Engineer: The target is a bacterial protein with a short chain dehydrogenase-like domain, and the site combines its N-terminal strand with a neighbouring helix and loop. The binder is a nanobody.

Target sequence: MAQAVLRVDSLPASAVEAANTFHTEYLPQAVDLLEGDADNLVIVMPAAFYDHADWRRALARDLARAHTPIRVNVIGSDDPDAVTAALAYCDKARGVTGHYLPLNSLGAGDPLASSG

Starting nanobody: EVQLLESGGGEVQPGGSLRLSCAASGFTLSDYSMSWYRQAPGKQREWVSTISTSGRTYYAESVKGRFTISRDNAKNTLYLQMSSLRAEDTAVYYCAKPKNPKTVIIGSGSDIDYWGQGTLVTVKP

Computed backbone of the complex, before any changes:
């Protein structure tokens, strides 16, 4: 079984514009991957302030619901090592789906990113 | 020892075509989802196309309809057929092998295990 990874290189800083950009420019690629043979999809986005959390979480939940039994999760981070570890976690954690995992919070004052 | 050797780059006029090849050794190419990336001068390396182990293909929006990824498993070789080339396609093109078998990667290459040396494609203005 395969893991599909969609890496989003950049998004606008505004949460409304970032959501618009993702759904316009990247969502077709995510759907293409979900129509393939992977058993889970991880969308990796740049780190963002907390005001992006709602749209990112909704994206993960909506895609996971629409494409069961494929698991879908969203990671937010600029740290390559954290992303690598989170990808491995998502691949093995069979019950993890529909989540947004911010690994490096911006502007929140919390430097800790935790995954299992 | 894993090696990826690209060839087929060169200079071409706008609207022209090139076929890139990537000869793989040290592993069985068909066991991995294989990708092409490109890097223009002064820019970050960007994803171009991926072919999965099942043969399903994926393309960046900027190249969809103009580029075709394929492979020849008997020759252990990955191909990129490029047509309708534009100035913005000018870049060094790399083939890439992911760390994990069957991981399909779209976007940045932080999960890539091995890169080729690259082959330069120049589309004259």
């Amino acid at each position: 079984m395969a893991q599909a990874v969609l890496r989003v290189d950049s998004l606008p800083a505004s949460a409304v514009e970032a959501a618009n950009t993702f759904h316009t420019e990247y969502l077709p690629q995510a759907v293409d991957l979900l129509e393939g043979d992977a058993d889970n999809l991880v969308i990796v986005m740049p780190a963002a302030f907390y005001d992006h959390a709602d749209w990112r979480r909704a994206l993960a939940r909506d895609l996971a619901r629409a494409h069961t039994p494929i698991r879908v999760n969203v990671i937010g981070s600029d740290d390559p090592d954290a992303v690598t570890a989170a990808l491995a976690y998502c691949d093995k954690a069979r019950g993890v789906t529909g989540h947004y995992l911010p690994l490096n919070s911006l502007g929140a004052g919390d430097p800790l990113a935790s995954s299992g | 020892e894993v090696q990826l050797l690209e060839s087929g780059g060169g200079e071409v006029q706008p609207g022209g075509s090139l076929r890139l090849s990537c000869a793989a050794s040290g592993f069985t190419l068909s066991d991995y989802s294989m990708s092409w990336y490109r890097q223009a001068p002064g820019k970050q390396r960007e994803w171009v196309s991926t072919i999965s182990t099942s043969g399903r293909t994926y393309y960046a929006e900027s190249v969809k309809g103009r580029f075709t990824i394929s492979r020849d498993n008997a020759k252990n070789t990955l191909y990129l057929q490029m047509s309708s080339l534009r100035a913005e396609d000018t870049a060094v093109y790399y083939c890439a092998k992911p760390k994990n078998p069957k991981t399909v990667i779209i976007g940045s290459g932080s999960d890539i295990d091995y890169w080729g040396q690259g082959t330069l494609v120049t589309v004259k203005p």

How do they meet?

Analyst: All structures and outcomes here come from a structural model, so they are plausible predictions that no measurement confirms. Numbering is sequential along each chain, not by antibody convention.

In the binder's CDR3, V104 and I106 pair backbone to backbone with target Q3, V5 and R7. Binder K102 rests on target A2, while S108, S110 and D111 gather around target R7. From CDR2, S54, R56 and Y58 cover the target stretch from D32 to D37, and framework K64 forms a salt bridge with target D32. Each step is compared with the best design so far, the template.

Engineer: What does S108→Q in CDR3 do?

Analyst: It scores level with the start, which remains the template. Serine's hydrogen bond to target R7 gives way to glutamine lying against target D9, apparently an even trade.

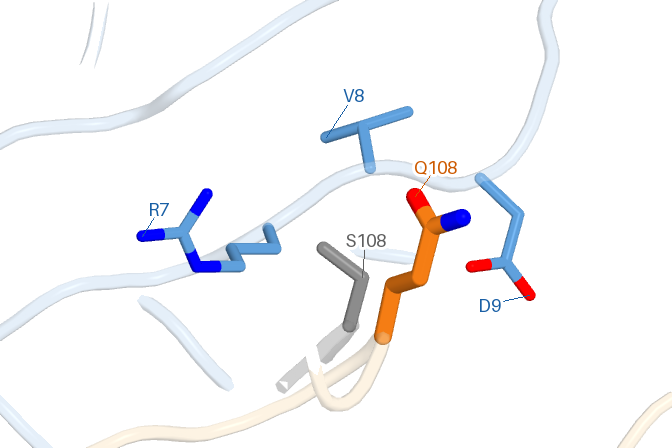
S108→Q, with the old side chain gray, the new one orange, and target R7, V8 and D9 blue. Only one of the repeated predictions is pictured each time, with dashes for its possible hydrogen bonds; a bond that most other predictions lack is treated as absent in the text.

Engineer: And S110→E, in the same loop?

Analyst: It comes out far ahead in the prediction and becomes the template. Serine hydrogen-bonds to target R7, whereas glutamate lies against that arginine. A negative charge beside a positive one probably accounts for the gain.

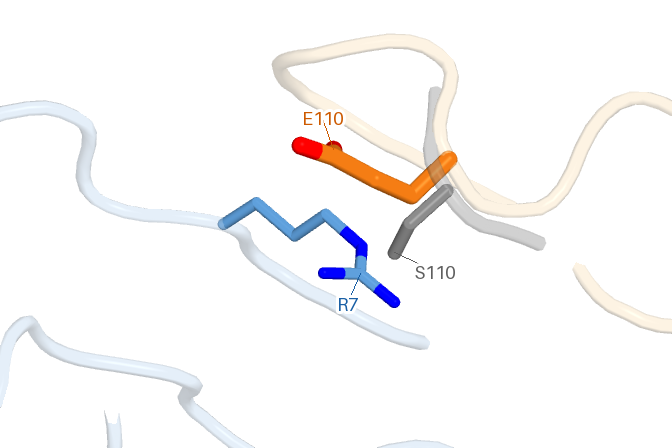
S110→E beside target R7.

Engineer: What about R56→K/E110→K, in CDR2 and CDR3?

Analyst: The pair scores far below the template. Binder R56 touches target E35 and G36 and hydrogen-bonds to the E35 backbone, but lysine keeps only G36. K110 still meets target R7, now positive against positive. Either replacement could be costly, and new contacts from binder W47 and D111 do not compensate.

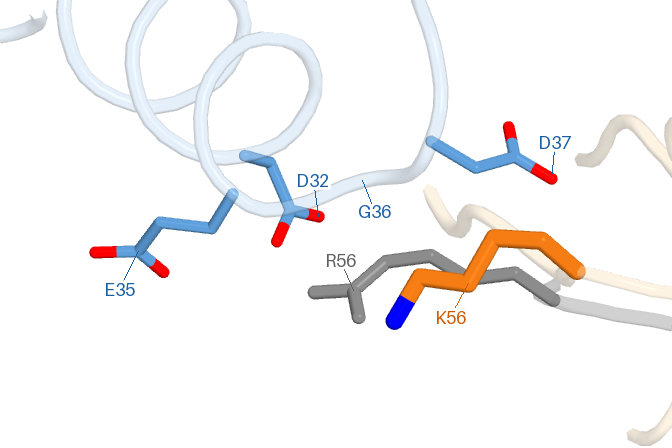
R56→K with target D32, E35, G36 and D37.

Engineer: How does I105→P/G107→A in CDR3 fare?

Analyst: It is expected to be a much weaker binder, with no reliable placement on the target. The original residues only graze target V5 and R7, but they flank the strand-pairing I106. Proline may distort that backbone, or alanine may not fit where glycine does.

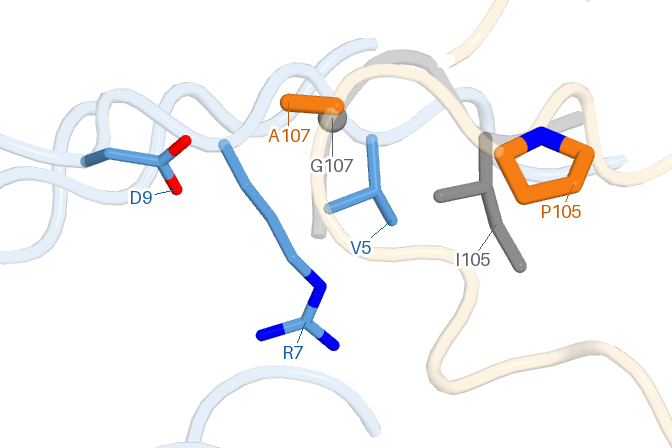
I105→P/G107→A near target V5, R7 and D9.

Engineer: Take S54→N/I106→Q, in CDR2 and CDR3.

Analyst: That is far inferior by the score, and the binding geometry becomes uncertain. In the template, S54 hydrogen-bonds to target D37, and I106 nestles among target L6, Q29 and L33. Polar glutamine probably suits that largely hydrophobic patch poorly, though this step cannot separate the two replacements.

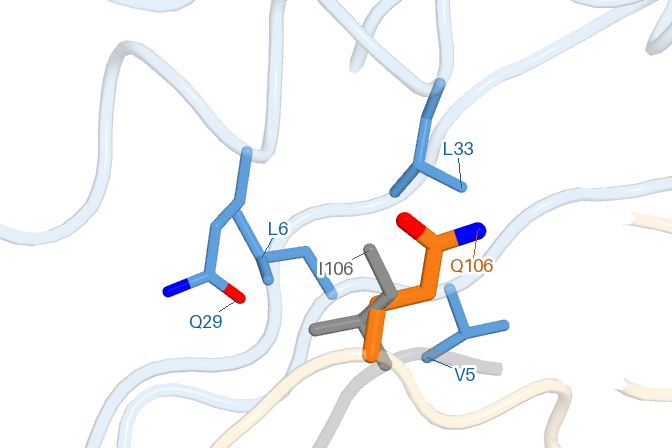
I106→Q among target V5, L6, Q29 and L33.

Engineer: What follows from K99→R/V104→I, both in CDR3?

Analyst: This design scores above the template, and both replacements carry forward. Neither residue at binder position 99 holds a lasting target contact. I104 keeps valine's backbone bonds to target Q3 and V5, while its packing shifts from target L33 to A2 and A4. The extra carbon may fill the space better, but a contribution from R99 cannot be excluded.

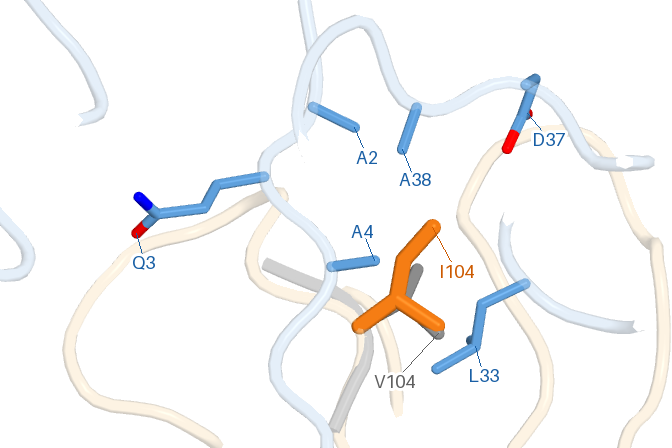
V104→I with target A2, Q3, A4 and L33.

Engineer: And R56→L alone?

Analyst: It ties in the prediction, so the template keeps arginine. Leucine gives up target E35 and rests on target G36 and D37. The hydrogen bond to E35 therefore seems dispensable when other packing takes its place.

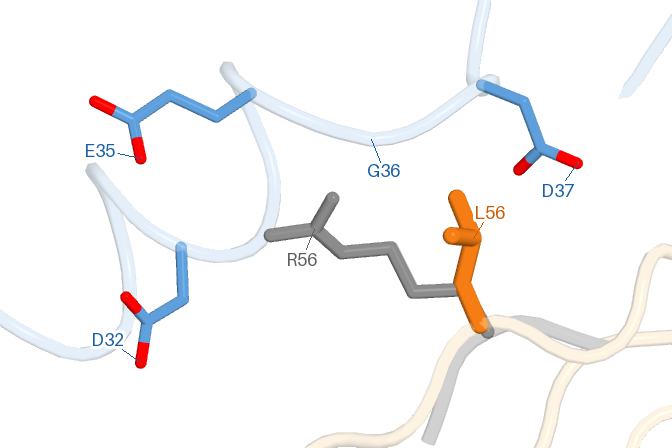
R56→L beside target E35, G36 and D37.

Engineer: What about R56→Y/Y58→G, both in CDR2?

Analyst: It falls far behind in the prediction, and no dependable complex emerges. Glycine removes the ring that covers target D32 and L33, while tyrosine replaces the arginine at target E35 and G36. Losing the ring is a plausible cause, although its effect is not isolated.

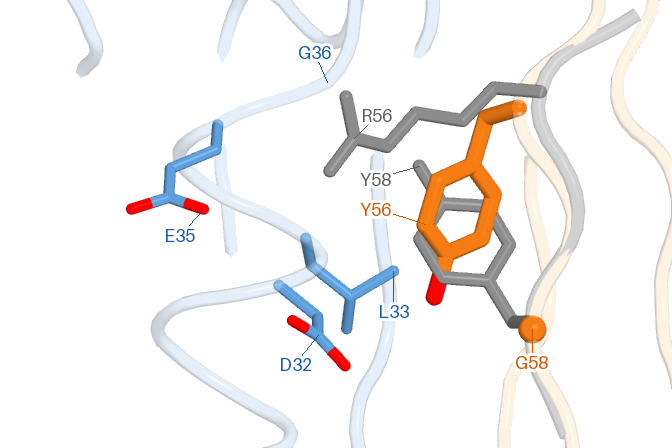
R56→Y/Y58→G laid onto the earlier design's pose, with target D32, L33, E35 and G36.

Engineer: How does R56→S/I106→Y compare?

Analyst: It scores far below the template, without a trustworthy docking position. Serine is probably too short to reproduce arginine's contacts with target E35 and G36. Tyrosine may be too large for isoleucine's seat between target L6, Q29 and L33. Either or both could matter.

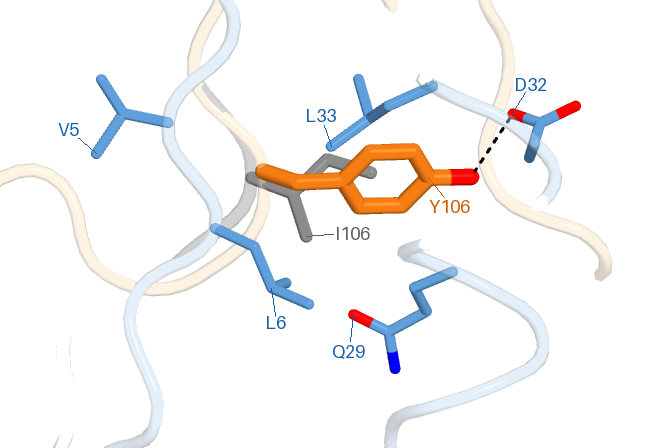
I106→Y among target L6, Q29, D32 and L33.

Engineer: What does Y58→R do by itself?

Analyst: The result is expected to be a much weaker binder. Arginine still touches target D32 and L33, and both it and binder R56 form salt bridges with D32. However, binder K64 loses its own bridge there, and E110 loses its packing on target R7. An aromatic ring seems to suit this helix surface better than another positive charge.

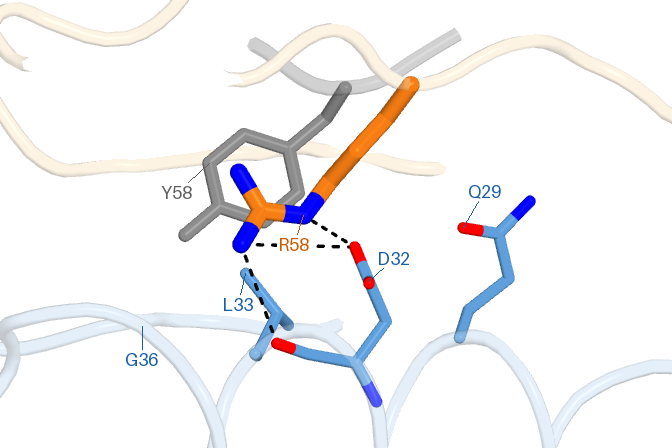
Y58→R against target Q29, D32, L33 and G36.

Engineer: And I104→G, back in CDR3?

Analyst: By the score it is far inferior, and its placement is unresolved. Isoleucine sits on target A2 and A4 while its backbone pairs with the target strand. Glycine removes the side chain and adds flexibility, which likely undermines the pairing too.

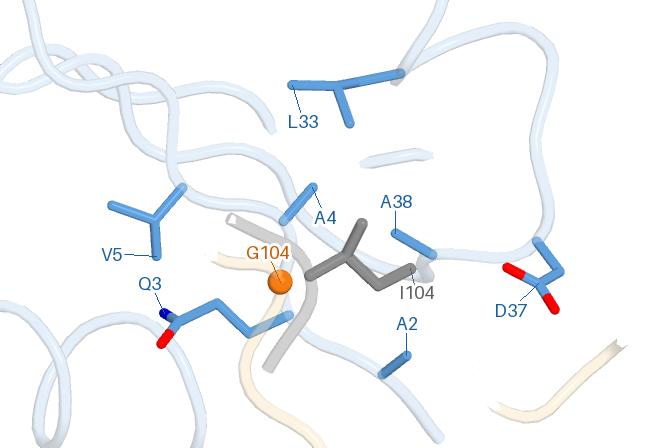
I104→G laid onto the earlier design's pose, with target A2, Q3, A4, V5 and L33.

Engineer: What happens with E110→D?

Analyst: It comes out behind in the prediction. In the current template, E110 both lies against target R7 and forms a salt bridge with it, and aspartate does the same. The contacts do not explain the drop, though shorter reach might worsen the geometry.

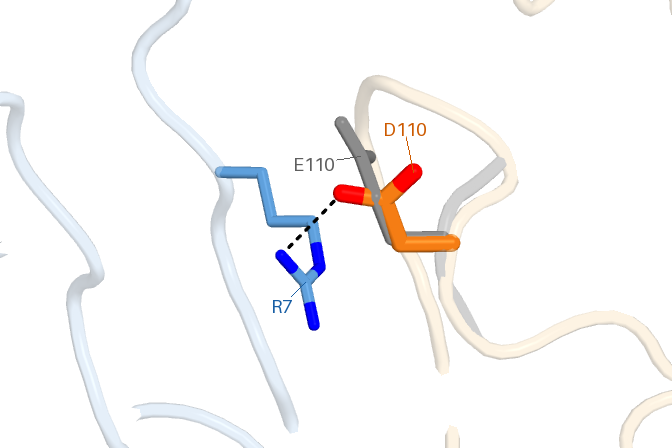
E110→D beside target R7.

Engineer: How about S108→W?

Analyst: That scores far below the template, where serine now hydrogen-bonds to target D9. Tryptophan only brushes target R7 and D9. Binder E110 also shifts its packing from target R7 to P80, and K102 leaves target A2, so the cost may be spread across the loop.

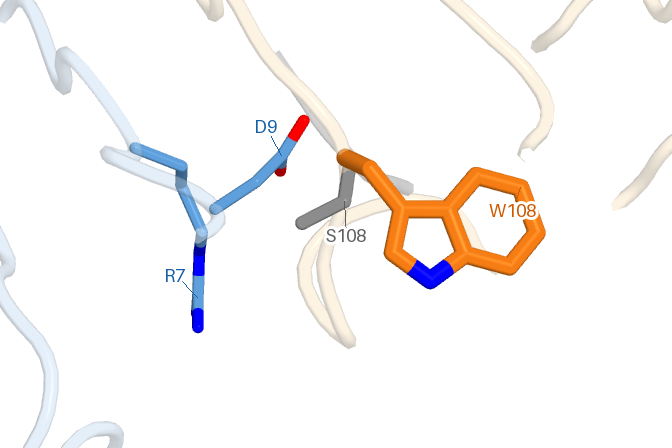
S108→W near target R7 and D9.

Engineer: And I104→T/S108→Y?

Analyst: A much weaker binder is expected. Threonine keeps the backbone bonds but loses the packing on target A2 and A4. Tyrosine gives up the hydrogen bond to target D9, and binder T103 and E110 lose their packing on target V5 and R7. Strand pairing alone seems insufficient, but neither replacement can be singled out.

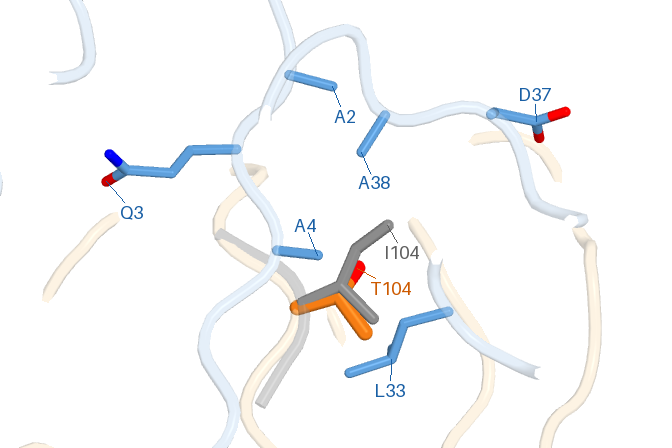
I104→T with target A2, Q3, A4 and L33.

Engineer: What does L29→F in the binder's CDR1 give?

Analyst: It is superior by the score and becomes the template. Neither side chain steadily touches the target. Elsewhere, binder I105 takes over from T103 against target V5. Phenylalanine may influence how the loops sit, but no direct contact explains the gain.

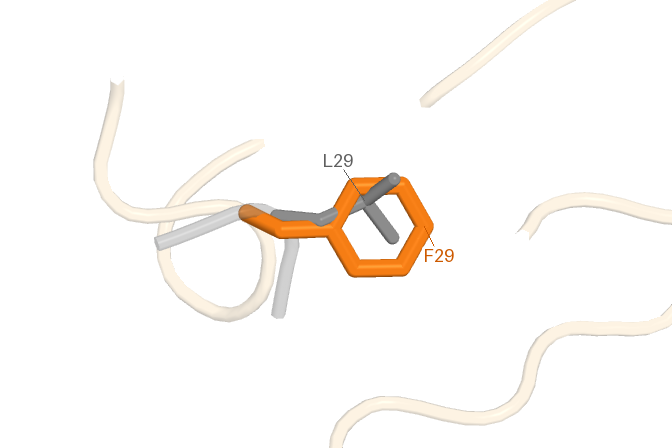
L29→F, with no target residue close enough to be drawn.

Engineer: What about G107→E in CDR3?

Analyst: It lands far behind in the prediction, with no credible bound arrangement. Glycine hardly meets target R7, and an acid might seem a natural partner for that arginine. More likely, this position needs glycine's small size or backbone freedom, which also fits the earlier step containing alanine.

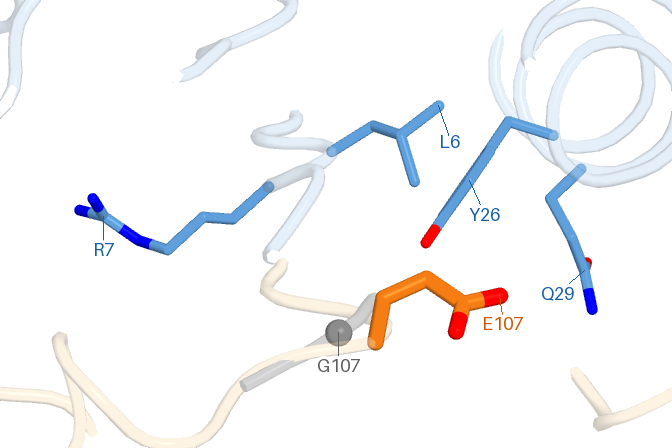
G107→E with target L6, R7, Y26 and Q29.

Engineer: And S108→F?

Analyst: It scores about even, so serine stays. Phenylalanine loses the hydrogen bond to target D9 and just skims R7, while binder E110 moves its packing from target R7 to P80. Tryptophan causes those changes too, so they cannot alone explain its large penalty.

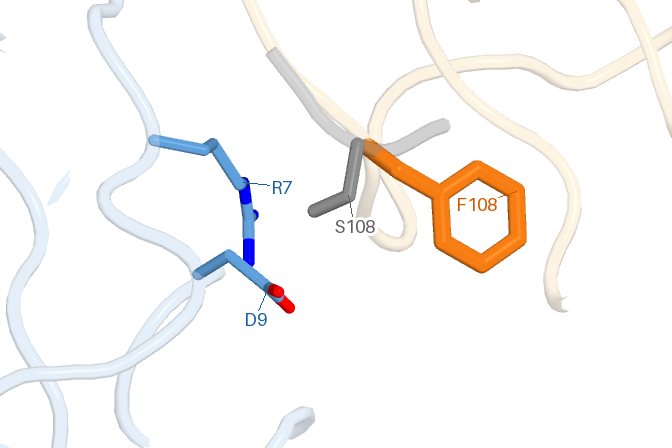
S108→F near target R7 and D9.

Engineer: Which design is best overall?

Analyst: The one carrying L29→F/K99→R/V104→I/S110→E, which comes out far ahead of the start and has a confidently predicted interface.

Final sequence: EVQLLESGGGEVQPGGSLRLSCAASGFTFSDYSMSWYRQAPGKQREWVSTISTSGRTYYAESVKGRFTISRDNAKNTLYLQMSSLRAEDTAVYYCAKPRNPKTIIIGSGEDIDYWGQGTLVTVKP

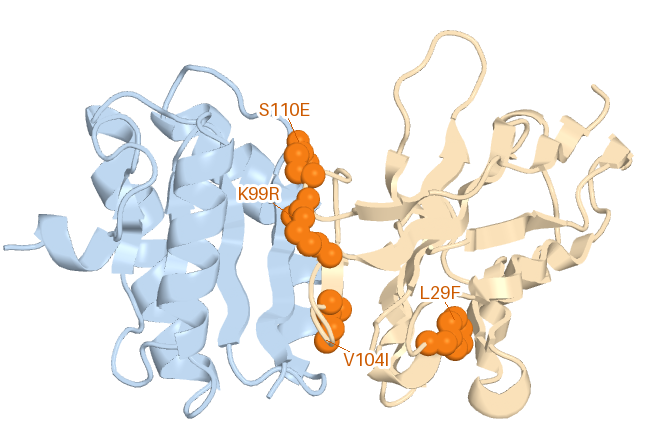
The whole final complex, with the target pale blue, the binder pale orange, and side chains that differ from the start as orange spheres.

Engineer: What does this target want from a binder?

Analyst: The predictions favor a CDR3 that pairs with the target strand from Q3 to R7, with isoleucines at binder positions 104 and 106 packed between strand and helix, followed by glycine at 107. They favor acidic residues around target R7, with glutamate preferred to aspartate or serine at 110, alongside binder D111. In CDR2, they favor tyrosine at 58 over target D32 and L33. Away from the interface, phenylalanine is preferred to leucine at binder position 29.

There is some latitude at binder position 56, which accepts leucine, and at 108, which accepts glutamine or phenylalanine but not tryptophan. The predictions argue against glycine at 104, glutamate at 107 and arginine at 58. On the less certain evidence of paired replacements, they also discourage threonine at 104, proline at 105, glutamine or tyrosine at 106, and a positive charge at 110.